# Mutation trials on a minibinder against Mnod_1613

The target was the UPF0434 protein Mnod_1613 from Methylobacterium nodulans.

Target sequence: MADMPSVEPTRIDPKLLELLVCPLTKGRLEYDSARQELISRSAKLAYPIRDGIPIMLPEEARPLAD

Starting binder sequence: SSDDDDLIEILKKLAKNPRFRKVARRIAETGAETGSVEAAAEAAEEEEEEEPAITINITRIALRLGPRFGEYYREIINN

Predicted structure:
Amino acid sequence: MADMPSVEPTRIDPKLLELLVCPLTKGRLEYDSARQELISRSAKLAYPIRDGIPIMLPEEARPLAD
Amino acid sequence: SSDDDDLIEILKKLAKNPRFRKVARRIAETGAETGSVEAAAEAAEEEEEEEPAITINITRIALRLGPRFGEYYREIINN
Repeated sequence: MADMPSVEPTRIDPKLLELLVCPLTKGRLEYDSARQELISRSAKLAYPIRDGIPIMLPEEARPLAD
Repeated sequence: SSDDDDLIEILKKLAKNPRFRKVARRIAETGAETGSVEAAAEAAEEEEEEEPAITINITRIALRLGPRFGEYYREIINN
């Protein structure tokens, strides 16, 4: 049952998530698979992932409401 | 083709963006000249004022890949 095909067509490499940091704060990033974003809680930014490519640029990031 | 292959694929995709490619090229070329990708990455992070956001993560990738970073860069330029 849990081995059904993935519902997420694009997946970020877990090794990359462990390696990358927020470019503004050097803080951890959280992966939001539904939105295809890497979340920086410390900077209050969501960095987009486009075609499996994390766009780690503050000017491309979506400001978090909080 | 064992460890880091997934990381290399991500680096290839990042390098399609010319701003990321420029930083990666600088680190790879300096590493080839000096024989140390680690030293090149450290210097790039200290010296880069225009693209600090790009440089911090490219240097972390370069440090992870070590000598393979330079091999991989050649694939990027040859497309």

All structures and binding outcomes described here were computed, and none was measured.

Trial 1. What D6->Y/I61->L did was boost predicted binding over the starting sequence. In helix 1, binder D6 had held its negative charge close to that of target D13. Tyrosine removed this pairing, hydrogen bonded to the D13 backbone and reached target L16. In helix 4, L61 lay against target L19 as the isoleucine had. The contacts pointed to Y6 as the likelier contributor, though neither mutation was tested alone. This variant became the parent sequence.

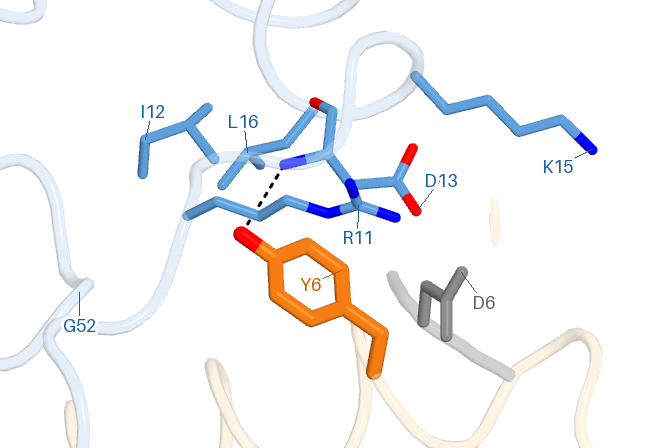
Binder D6->Y near target D13, K15 and L16, with the old side chain gray, the new one orange and target residues blue. Only one of the repeated predictions is pictured each time, with dashes for its possible hydrogen bonds; the description keeps to bonds found in a majority of the models.

Trial 2. Y72->E/Y73->F/N79->Q rendered the binder neither stronger nor weaker in predicted binding. Positions 72 and 73 in helix 5 and position 79 at the chain's end had no lasting contact with the target before or after. Binder K13 gained a hydrogen bond to the backbone of target D51, without evident benefit. The parent sequence was kept.

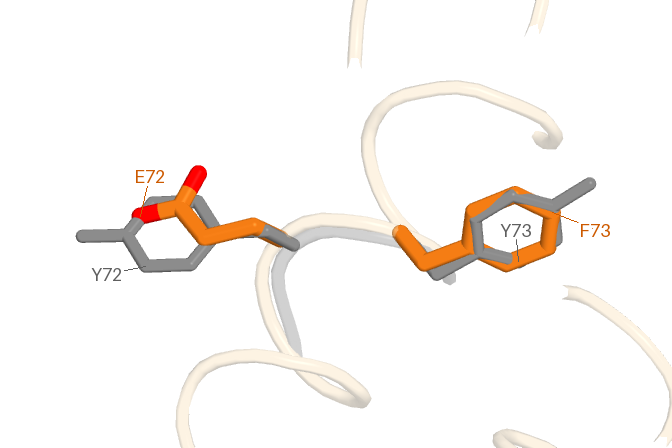
Binder Y72->E/Y73->F, with no target residue near enough to draw.

Trial 3. I54->V/N57->W was worth a look, because it severely impaired modelled binding. In helix 4, the smaller V54 only grazed target L57. Binder N57 had rested on target L20 and hydrogen bonded to the backbone of target V21. Tryptophan lost that bond, spreading over target L16, L20, P54 and M56 and bonding to the P54 backbone instead. Although other contacts formed, binder Y6 lost its bond to target D13, and binder I10 and F20 lost hydrophobic contacts. The bulky ring may have unsettled the wider interface. Both mutations were dropped.

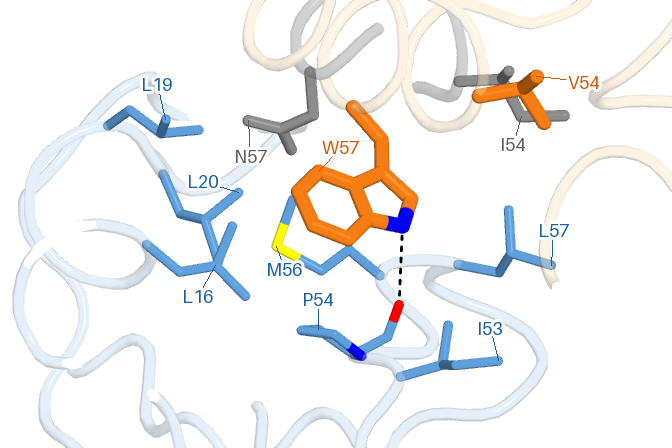
Binder I54->V/N57->W among target L16, L20, P54, M56 and L57.

Trial 4. What Y6->E/I10->A/R64->G did was sharply reduce predicted binding. In the parent sequence, Y6 and I10 of helix 1 had covered target L16, and R64 of helix 4 had leaned on target L19. The variant could not be placed reliably, so its contacts were unknown. Less packing on both leucines and an acid near target D13 were plausible causes. The parent sequence stood.

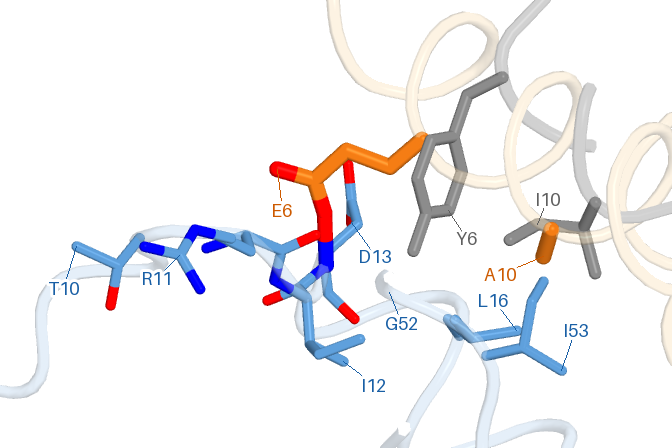
Binder Y6->E/I10->A near target I12, D13, L16 and I53.

Trial 5. N17->L/A32->L/G70->A rendered the binder more potent in the predictions. Loop residue N17 had made no persistent target contact, whereas leucine brushed target I55. Positions 32 in helix 2 and 70 in helix 5 stayed off the interface. The added hydrophobic contact may have helped, as may alanine's greater preference for a helix over glycine, but the effects could not be separated. All three mutations entered the parent sequence.

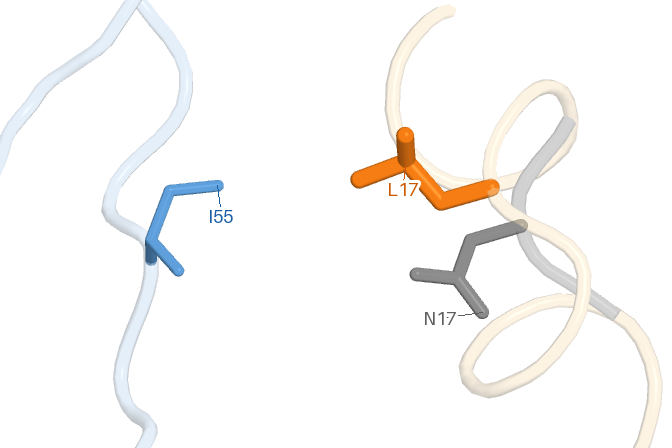
Binder N17->L beside target I55.

Trial 6. E47->A/I58->V was of interest because it did not move predicted binding. Neither position, in helices 3 and 4 respectively, engaged the target before or after. Elsewhere, binder Y6 reached target I12 and binder I10 reached target P54, while binder L7 and A53 let go of target L16 and P23. These shifts may have offset one another. The parent sequence was unchanged.

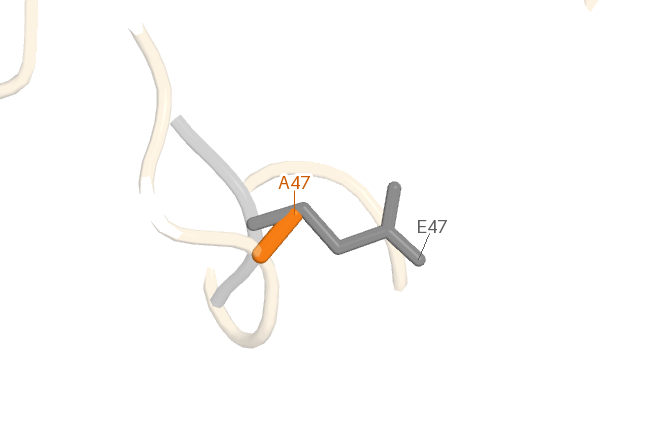
Binder E47->A, with no target residue within drawing range.

Trial 7. What I54->T/I56->T/Y73->L did, basically, was leave modelled binding as it was. In helix 4, T54 kept only a faint contact with target L57, while T56 preserved the contact with target P23 and also met target K26. Position 73 remained off the interface. Binder E48 gained a salt bridge to target K26, and binder Y6 a hydrogen bond to the backbone of target R11, perhaps compensating for the lost hydrophobic bulk. The mutations were not carried forward.

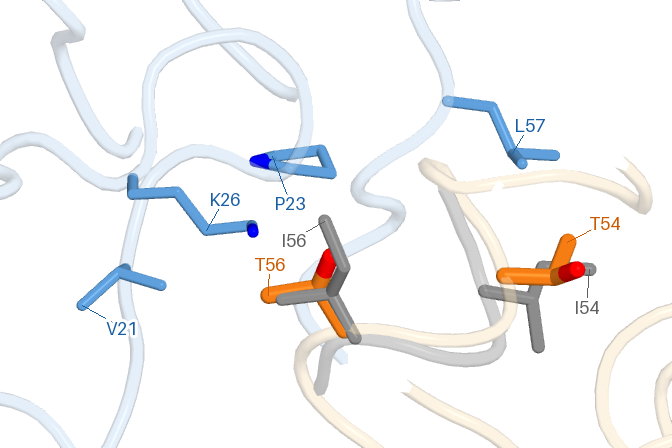
Binder I54->T/I56->T with target V21, P23, K26 and L57.

Trial 8. I58->V/Y72->E/Y73->F rendered the binder slightly more potent in predicted binding. None of these positions in helices 4 and 5 held a steady target contact in either form, so the contacts did not explain the gain. Each mutation had appeared in a neutral combination in trial 2 or 6, which argued against crediting any one of them. The variant became the parent sequence.

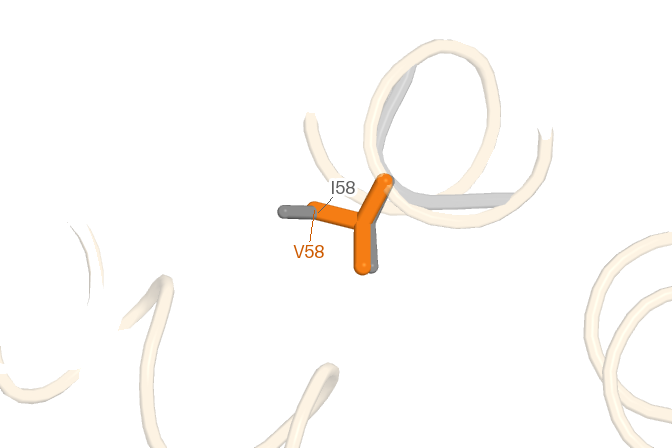
Binder I58->V, with no target residue close enough to show.

Trial 9. E47->A/R74->K/N79->Q was worth noting, because it left predicted binding about level. The positions, in helix 3, helix 5 and the terminal loop, lay outside the interface before and after. Binder D3 lost a salt bridge to target K15, and binder R19 and F20 slipped off target L57, suggesting some tolerance at those contacts. The parent sequence was retained.

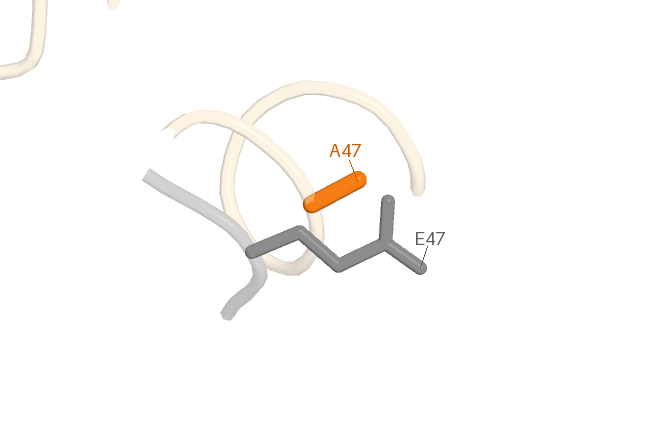
Binder E47->A, with no target residue near enough to appear.

Trial 10. What L17->S/F20->L/R60->Y did was greatly reduce computed binding. In helix 4, R60 had hydrogen bonded to the backbone of target L19 while lying across L19 and V21. Binder F20 in helix 2 had contacted target L57, and binder L17 had skimmed target I53 and I55. No dependable bound arrangement emerged for the variant. A rigid tyrosine probably could not reproduce arginine's reach and bonding, though the other mutations may also have cost packing. None was kept.

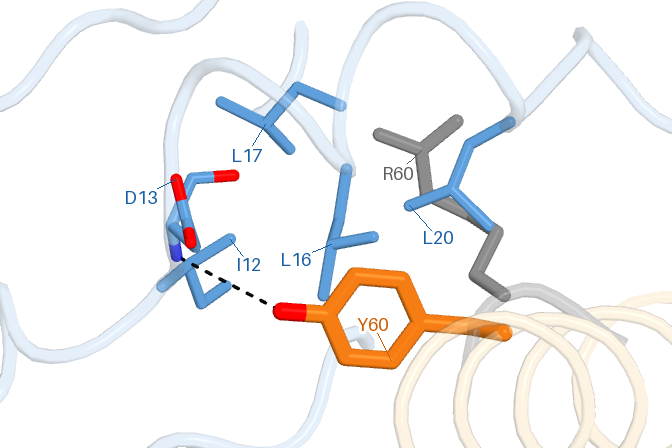
Binder R60->Y near target I12, D13, L16, L17 and L20, with the old binder laid onto the new pose.

Trial 11. Y6->E/L17->N/A70->G rendered the binder far less potent in the predictions, and its position on the target became uncertain. The set undid two mutations from trial 5 and removed the ring that had contacted target D13 and L16. As in trial 4, repulsion between binder E6 and target D13 was a reasonable suspicion, possibly compounded by a more polar loop and a more flexible helix 5. The parent sequence stayed.

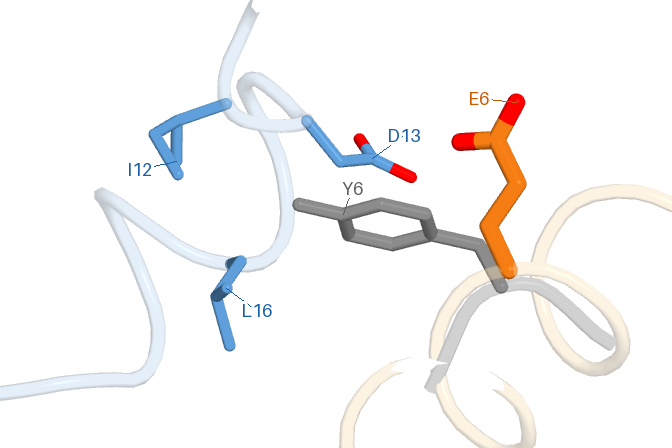
Binder Y6->E beside target I12, D13 and L16.

Trial 12. Y6->L/R60->V/L61->K merited a look, because it strongly impaired predicted binding. Binder Y6 and R60 had bonded to the backbones of target D13 and L19, and neither replacement had a side chain able to hydrogen bond. Lysine also put a charge where binder L61 had met the hydrophobic target L19. Any of these could have mattered, but there was no trustworthy complex in which to check. The mutations were discarded.

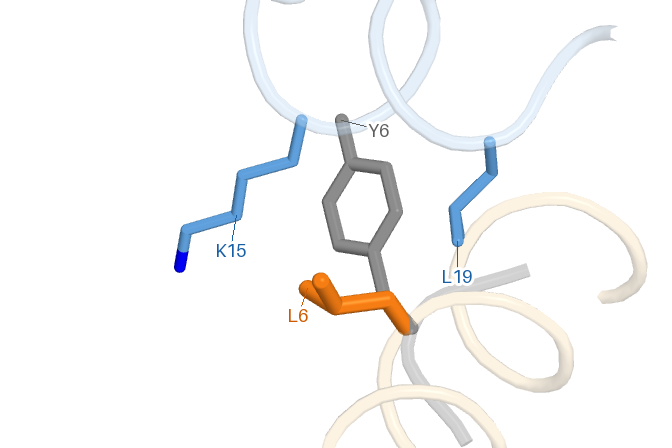
Binder Y6->L near target K15 and L19, with the old binder superimposed on the new pose.

Trial 13. What A53->T/I54->T/N57->T did was cut predicted binding steeply. These helix 4 positions had contacted target P23, L57 and L20 respectively, and the variant found no reliable placement. Since T54 had been tolerated in trial 7, suspicion fell more on the other two. Threonine may have crowded target P23 from position 53, or been too short at position 57 to bond to the backbone of target V21. The parent sequence was kept.

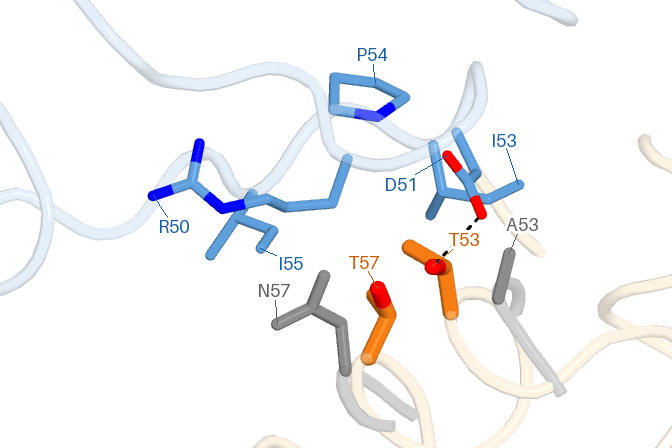
Binder A53->T/N57->T near target D51, I53, P54 and I55, with the old binder overlaid on the new pose.

Trial 14. Y6->D/I8->L/I54->T rendered the binder much weaker in modelled binding. D6 formed a salt bridge with target K15, but gave up tyrosine's backbone hydrogen bond and contact with target L16, and again sat near the like charge of target D13. Position 8 in helix 1 stayed off the target, and T54 scarcely reached target L57. Nearby contacts shifted too, with binder L7 leaving target L16. Read alongside trials 1 and 7, this suggested position 6 as the main cause. The variant was set aside.

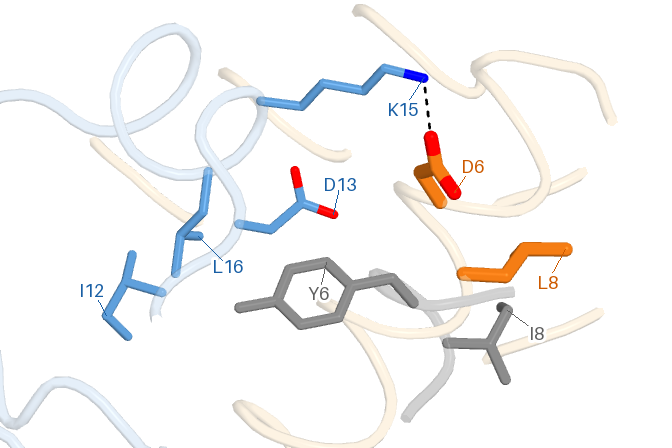
Binder Y6->D/I8->L with target I12, D13, K15 and L16.

Trial 15. I54->W/N57->I/R64->E was of interest because it heavily impaired predicted binding. Position 54 traded target L57 for P23 and M56. Binder I57 touched target V21 and M56 but lacked asparagine's hydrogen bond, and E64 left target L19 for a salt bridge with target K15. Binder L7, L14 and R19 also lost packing. The new contacts apparently did not make up for the original fit, and the parent sequence remained.

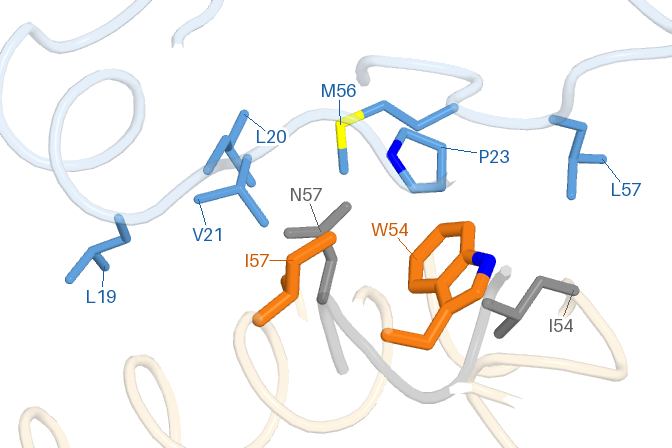
Binder I54->W/N57->I among target L20, V21, P23, M56 and L57.

Trial 16. What L17->V/N57->L did was lower predicted binding by a wide margin, leaving no credible bound structure. Binder L17 had made only glancing contacts with target I53 and I55, whereas N57 had bonded to the backbone of target V21. Leucine is close to asparagine in size but has no polar side-chain group, so loss of that bond was the likelier explanation, consistent with the tryptophan, threonine and isoleucine variants. Neither mutation was adopted.

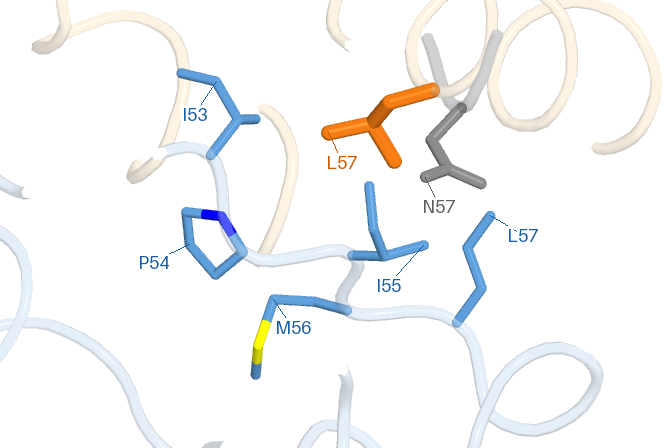
Binder N57->L near target I53, P54, I55, M56 and L57, with the old binder laid onto the new pose.

Trial 17. R74->K/N79->Q rendered the binder neither more nor less potent in the predictions. Both were conservative mutations, in helix 5 and the terminal loop, without stable target contacts before or after. Binder F20 lost its contact with target L57 at no clear cost, as in trial 9. The parent sequence was kept.

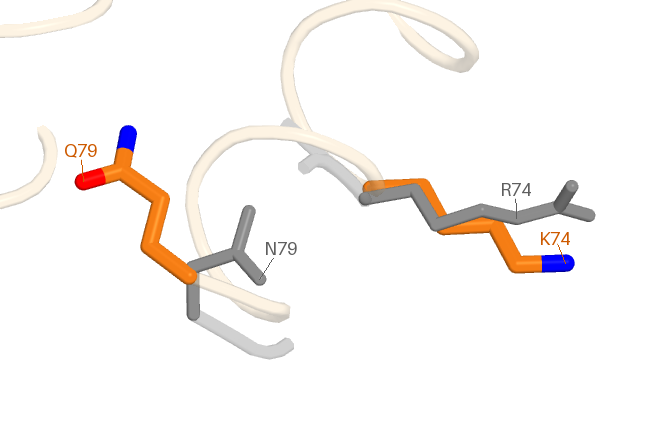
Binder R74->K/N79->Q, with no target residue close enough to draw.

The best design came from trial 8 and carried D6->Y/N17->L/A32->L/I58->V/I61->L/G70->A/Y72->E/Y73->F. Its predicted binding was far better than that of the starting sequence, and its interface was modelled with moderate confidence.

Final binder sequence: SSDDDYLIEILKKLAKLPRFRKVARRIAETGLETGSVEAAAEAAEEEEEEEPAITINVTRLALRLGPRFAEEFREIINN

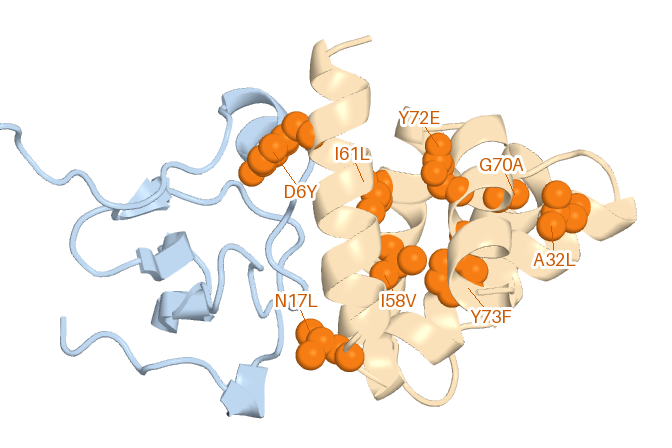
The whole final complex, with the target pale blue, the binder pale orange and side chains that differ from the start as orange spheres.

The predictions favored a binder that covered the target's hydrophobic side chains while hydrogen bonding to its backbone. In helix 1, that meant tyrosine at position 6 against target D13 and L16, with binder L7 and I10 also on L16 and binder K13 and L14 on target I53. In helix 4, it meant asparagine at 57 and arginine at 60, bonded to the backbones of target V21 and L19. Binder L61 and R64 enclosed target L19, and binder A53 and I56 met target P23. Contacts from binder R19, F20 and I54 to target L57 appeared more forgiving. Leucines at 17 and 32 and alanine at 70 were favored as a group.

The predictions disfavored combinations that put an acid at binder position 6, replaced N57 or R60, or took L61 or R64 off target L19, even when new packing or a salt bridge appeared in exchange. Every trial changed several residues, so these preferences remained inferences, best supported for Y6 and N57.